The target is a EutN/CcmL family protein from Phycisphaerae, a family known for capping the vertices of bacterial microcompartment shells.

Target sequence, possibly one domain of the protein: MIIAKVTGKIVATVKDAGFDGKKLAVVHAHIIKDGKLTPGQTVLVANDDLGAGEGDLVVVTQGSSARMAPSMKSCATDAVVVALIDRIDADGNVVFKKGGN

Starting design, an 89-residue minibinder: SKKVELLINLIIFFAELFEKPGRISITLSKSGKIEVTIKELEDKGKKYEPIELDLNDKEKFKKKLEELKKKYGRNVENIEEILELVDEL

The site consists mostly of strands, with hydrophobic residues such as Ile3, Ile32, Val59 and Ile88 flanked by charged ones such as Asp86, Arg87 and Asp89. The binder lays its first helix across this surface and pairs its first strand with the target backbone from Leu84 to Asp91. All complexes described here are models, and every binding outcome is a prediction drawn from them.

The starting design is the initial baseline. Its first substitution, A15V, leaves predicted binding about the same. In the binder's first helix, Ala15 touches only target Val59, while valine also reaches Met1, Val82 and Ala83. The wider hydrophobic contact brings no clear gain, and the baseline stays.

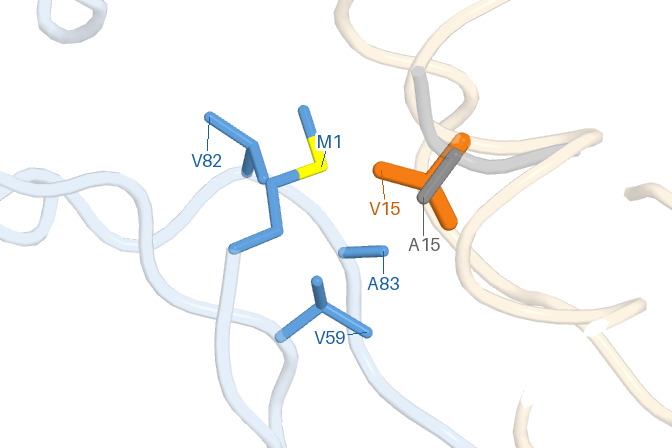
A15V with target Met1, Val59, Val82 and Ala83, showing the old side chain in gray, the new one in orange and target residues in blue. These views use one predicted model apiece and draw its polar contacts as dashes; only those that persist from model to model count as bonds in the text.

The design I8K+I24S is predicted to bind far worse. In the baseline, helix residue Ile8 rests against target Ile32 and Leu37, and strand residue Ile24 touches target Ala83 while its backbone pairs with Leu84 and Asp86. The variant cannot be placed reliably on the target. A charge near hydrophobic residues or the loss of a strand-favoring isoleucine could be responsible, but the effects cannot be separated.

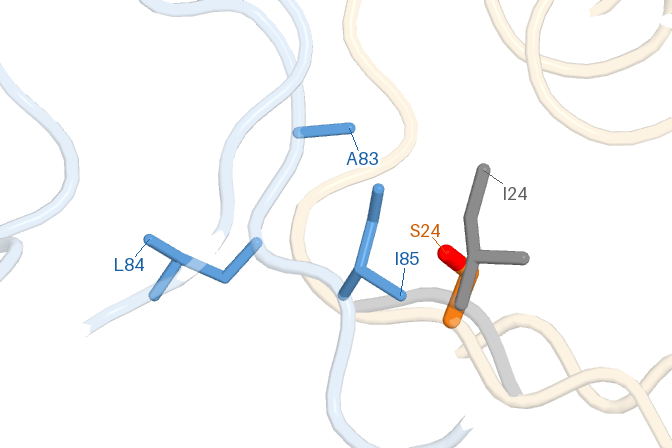
I24S with target Ala83, Leu84 and Ile85.

T27D is computed to be neutral. Thr27, on the binder's first strand, lies against target Asp89. Aspartate forms a salt bridge with target Arg87 but also brings its negative charge close to Asp89, so attraction and repulsion may cancel.

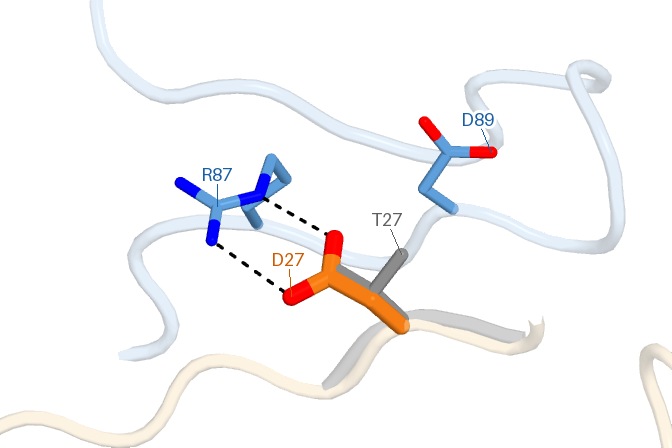
T27D with target Arg87 and Asp89.

With I11D+E16M, the binder underperforms by a wide margin in silico. Both positions are in the first helix. Ile11 contacts target Ile85 and Ile88, whereas aspartate keeps only Ile85, and binder Ile26 loses Ile88 too. Met16 touches target Met1, as the glutamate did. Burying a carboxylate among isoleucines is the likelier cost, although this pair cannot establish that.

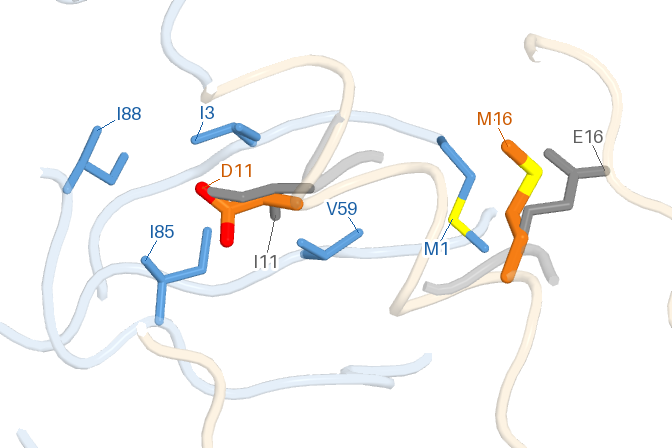
I11D+E16M with target Met1, Ile3, Val59, Ile85 and Ile88.

E40Q+L41F performs on a par with the baseline in silico. Position 40, on the binder's second strand, makes no lasting target contact with either side chain. In the following loop, phenylalanine keeps the contact of Leu41 with target Leu50 and adds Leu84, so there appears to be room for a ring but little reward.

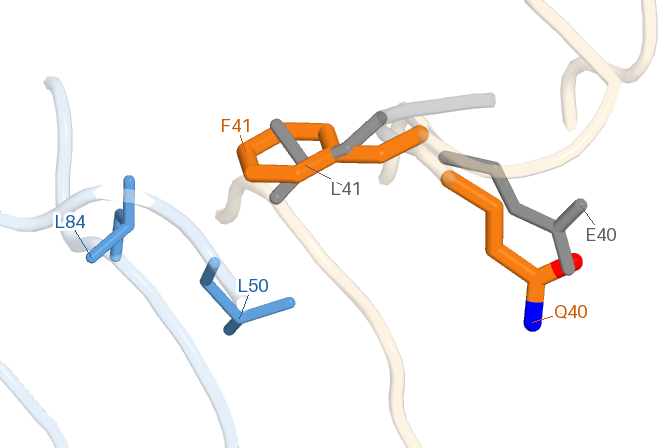
E40Q+L41F with target Leu50 and Leu84.

The design A15V+F18M is predicted to bind more tightly and becomes the baseline. Val15 again extends from target Val59 to Met1, Val82 and Ala83. In the loop after the helix, Phe18 had no stable target contact, and methionine just grazes Val82. Binder Pro21 now meets target Leu50 and Val82, while binder Lys20 gives up those contacts and its salt bridge to Asp49. Since A15V alone was neutral, the flexible methionine may help the loop settle, though whether it needs Val15 is untested.

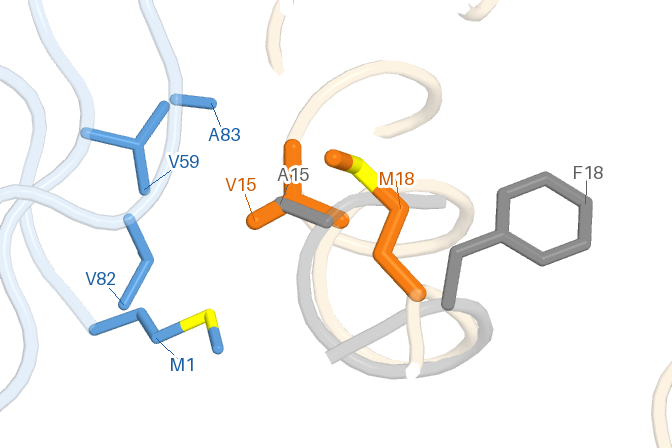
A15V+F18M with target Met1, Val59, Val82 and Ala83.

Predicted binding holds steady with L28S. Leu28, on the binder's first strand, pairs with target Asp89 and Asp91 through its backbone. Serine preserves this and adds hydrogen bonds to the backbone and side chain of Asp91. These may do little more than replace bonds to water, and leucine is kept.

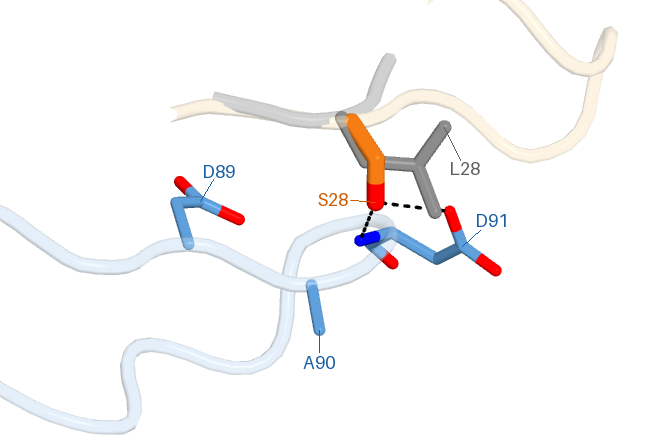
L28S with target Asp89, Ala90 and Asp91.

I8N is computed to be favorable and joins A15V+F18M in the baseline. Ile8 lay against target Ile3, Ile32 and Leu37. Asparagine instead contacts Ile31 and Ile32 and hydrogen-bonds to the Ile32 backbone. The helix's contacts shift as well: binder Ile11 gains target Ile3, Val4 trades target Val95 for Ala90, and Glu5 approaches the like-charged target Asp34, while Ser1 and Lys3 lose their bonds to target Gly35 and Asp91. A short, neutral amide that satisfies a backbone group plausibly outweighs these losses, in a role that the long, charged lysine tried earlier may not fill.

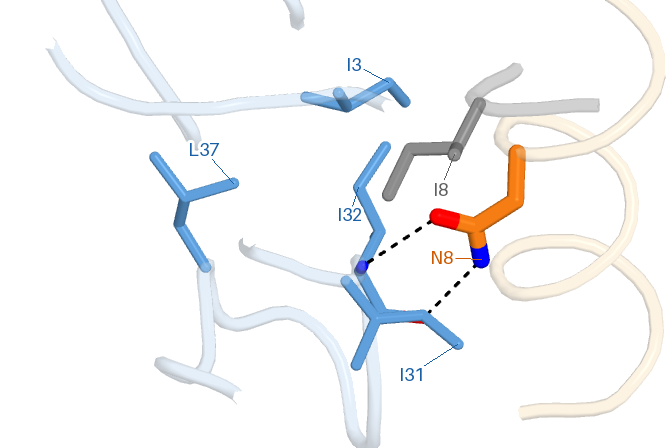
I8N with target Ile3, Ile31, Ile32 and Leu37.

The substitution I11W is predicted to bind much more weakly. Binder Ile11 now sits against target Ile3 and Ile88, and tryptophan yields no dependable model of the complex. The indole is probably too bulky for the space between helix and target.

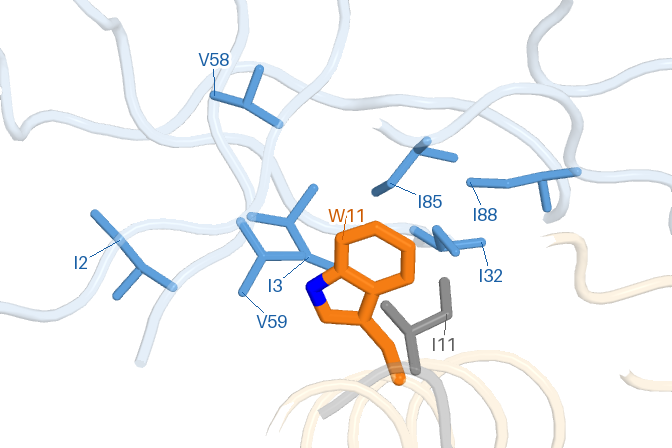
I11W laid onto the earlier design's pose, with target Ile2, Ile3, Ile32, Val58, Val59, Ile85 and Ile88.

For E16Q, the computed effect is negligible. At this helix position, glutamine lies against target Met1 just as glutamate does, suggesting that the contact does not depend on charge.

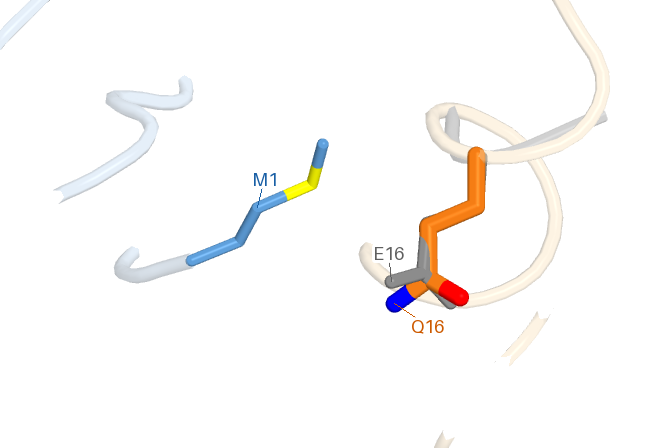
E16Q with target Met1.

T27S+T37N matches the baseline in silico. Serine retains the threonine's contact with target Asp89, and position 37, on the binder's second strand, has no persistent target contact before or after.

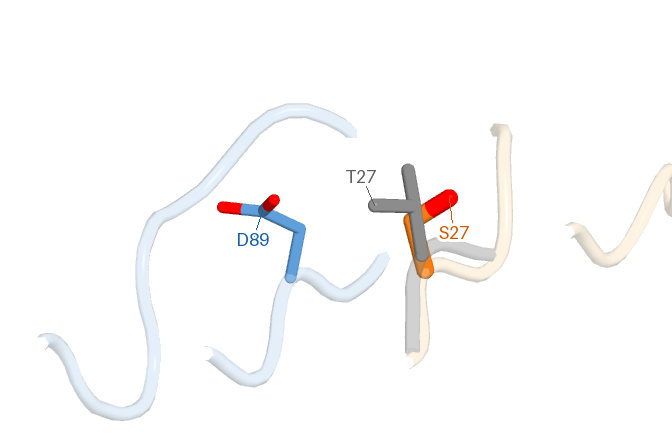
T27S with target Asp89.

The design V4S+T27S is predicted to bind about as well as the baseline. Near the start of the binder's helix, Val4 touches target Ala90. Serine instead meets Ile32 and Lys33 and hydrogen-bonds to the backbone of Asp34 and Gly35. Binder Lys3 regains its salt bridge to target Asp91, and Ser27 stays against Asp89. This end of the helix seems to have several comparable arrangements.

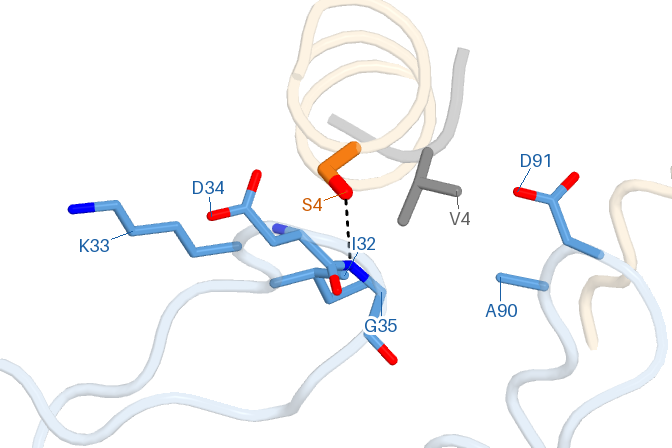
V4S with target Ile32, Lys33, Asp34, Gly35, Ala90 and Asp91.

On its own, T27S is computed to make no real difference. The contact with target Asp89 persists, so the threonine's methyl group appears dispensable.

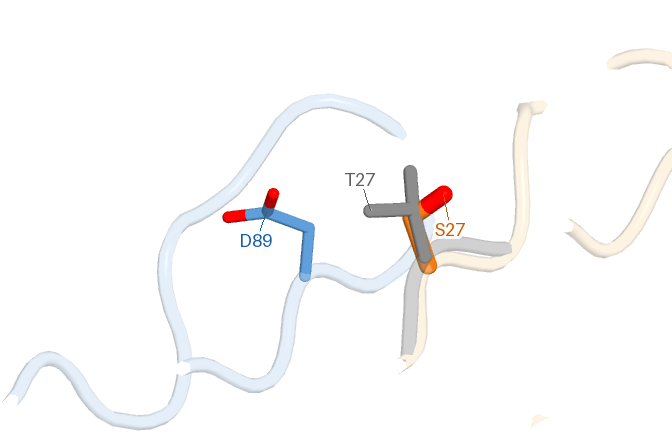
T27S with target Asp89.

T27R is likewise neutral in silico. Arginine adds a salt bridge to the existing contact with target Asp89 but comes close to the positive Arg87. This mirrors T27D: between opposite target charges, either sign finds both a partner and a source of repulsion.

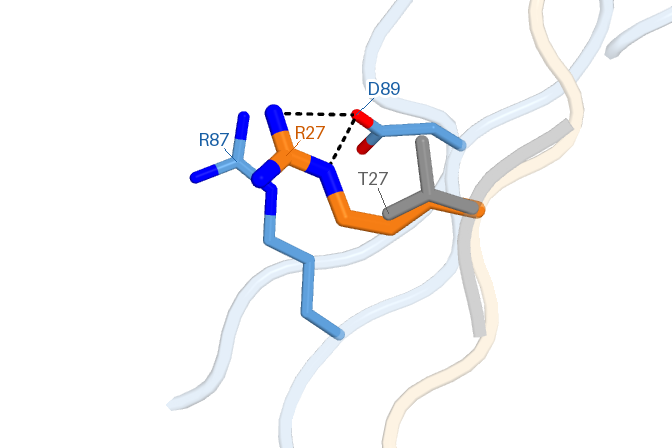
T27R with target Arg87 and Asp89.

Combining E16Q+T27S leaves predicted binding essentially unchanged. Gln16 and Ser27 keep the original contacts with target Met1 and Asp89, respectively. Binder Glu5 is no longer near target Asp34, without evident benefit.

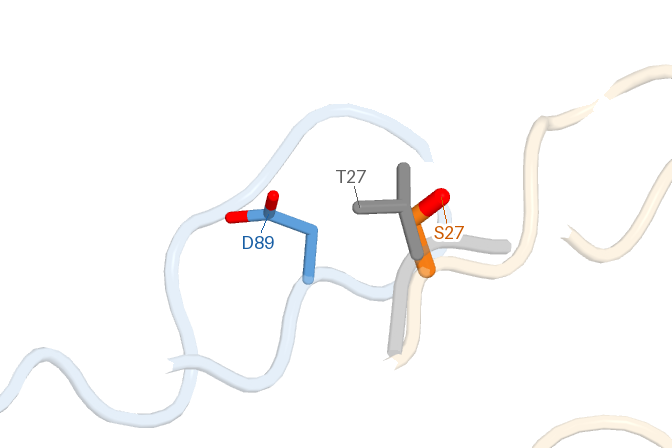
T27S with target Asp89.

I11A is computed to be strongly unfavorable. Alanine replaces the side chain that contacts target Ile3 and Ile88, and no trustworthy complex emerges. A methyl group probably leaves the space underfilled. Together with the tryptophan result, this suggests that size matters here as well as hydrophobicity.

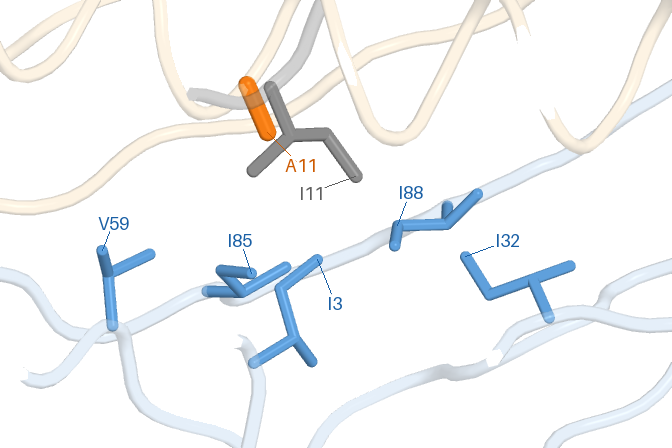
I11A with target Ile3, Ile32, Val59, Ile85 and Ile88.

With L28H, the binder is predicted to bind worse. Histidine keeps the leucine's backbone pairing with target Asp89 and Asp91 and extends it to Gly92. It also leans on Asp91 and hydrogen-bonds to that residue's backbone, while binder Val4 switches from target Ala90 to Lys33. These contacts do not explain the decline. Because serine was tolerated, losing leucine is unlikely to be the whole cause.

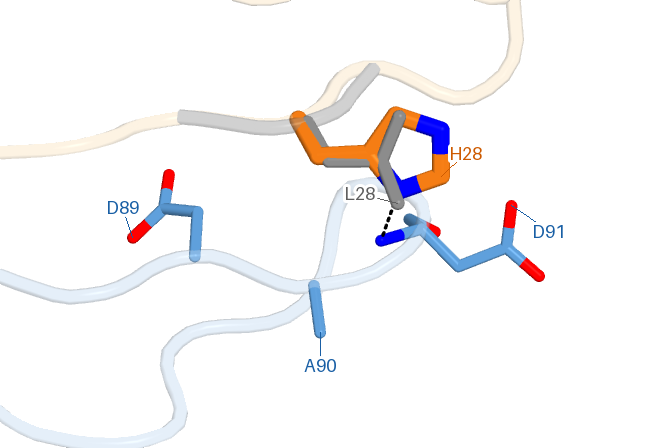
L28H with target Asp89, Ala90 and Asp91.

E16Q+K30I neither outperforms nor underperforms in silico. Gln16 still touches target Met1, and in the loop after the binder's first strand, isoleucine rests against target Asp91 as Lys30 did. The lysine formed no salt bridge there, which may be why its charge is expendable.

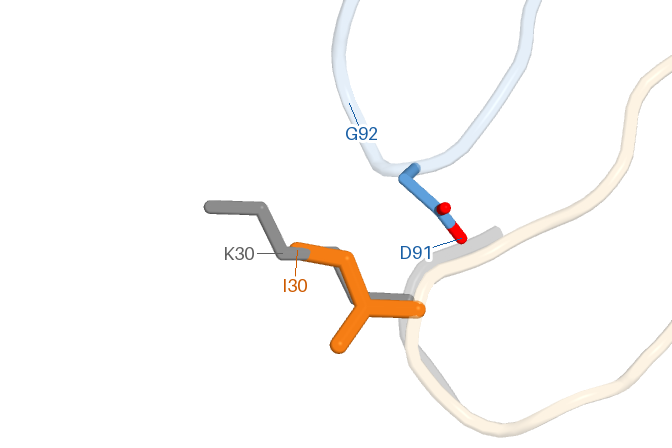
K30I with target Asp91 and Gly92.

The best design overall is the baseline carrying I8N+A15V+F18M, which is predicted to bind better than the start and has a confidently modeled interface.

Final sequence: SKKVELLNNLIIFFVELMEKPGRISITLSKSGKIEVTIKELEDKGKKYEPIELDLNDKEKFKKKLEELKKKYGRNVENIEEILELVDEL

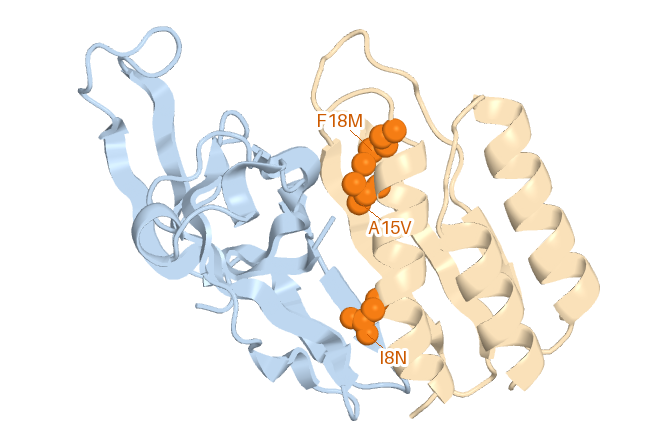
The final complex, with the target in pale blue, the binder in pale orange and side chains that differ from the start as orange spheres.

For this target, the predictions favor a helix on the hydrophobic patch beside a strand whose backbone, at binder positions 22, 24, 26 and 28, pairs with the target from Val82 to Asp91. Binder position 11 does best with a medium-sized aliphatic side chain, isoleucine, against target Ile3 and Ile88. Position 8 favors asparagine, a neutral partner for the target's Ile32 backbone. Val15, against target Met1, Val59 and Ala83, is favored in combination with Met18. The modeled interface also keeps binder Ile24 and Ile26 against target Ile85 and Ile88, and a salt bridge from binder Arg23 to target Asp86.

The predictions argue against alanine or tryptophan at binder position 11 and histidine at 28. Asp11, Lys8 and Ser24 are also suspect, though each was tested only within a pair. Positions 4, 16, 27, 30, 37, 40 and 41 tolerate certain substitutions, but added hydrogen bonds or salt bridges around the target's Arg87, Asp89 and Asp91 bring no predicted gain.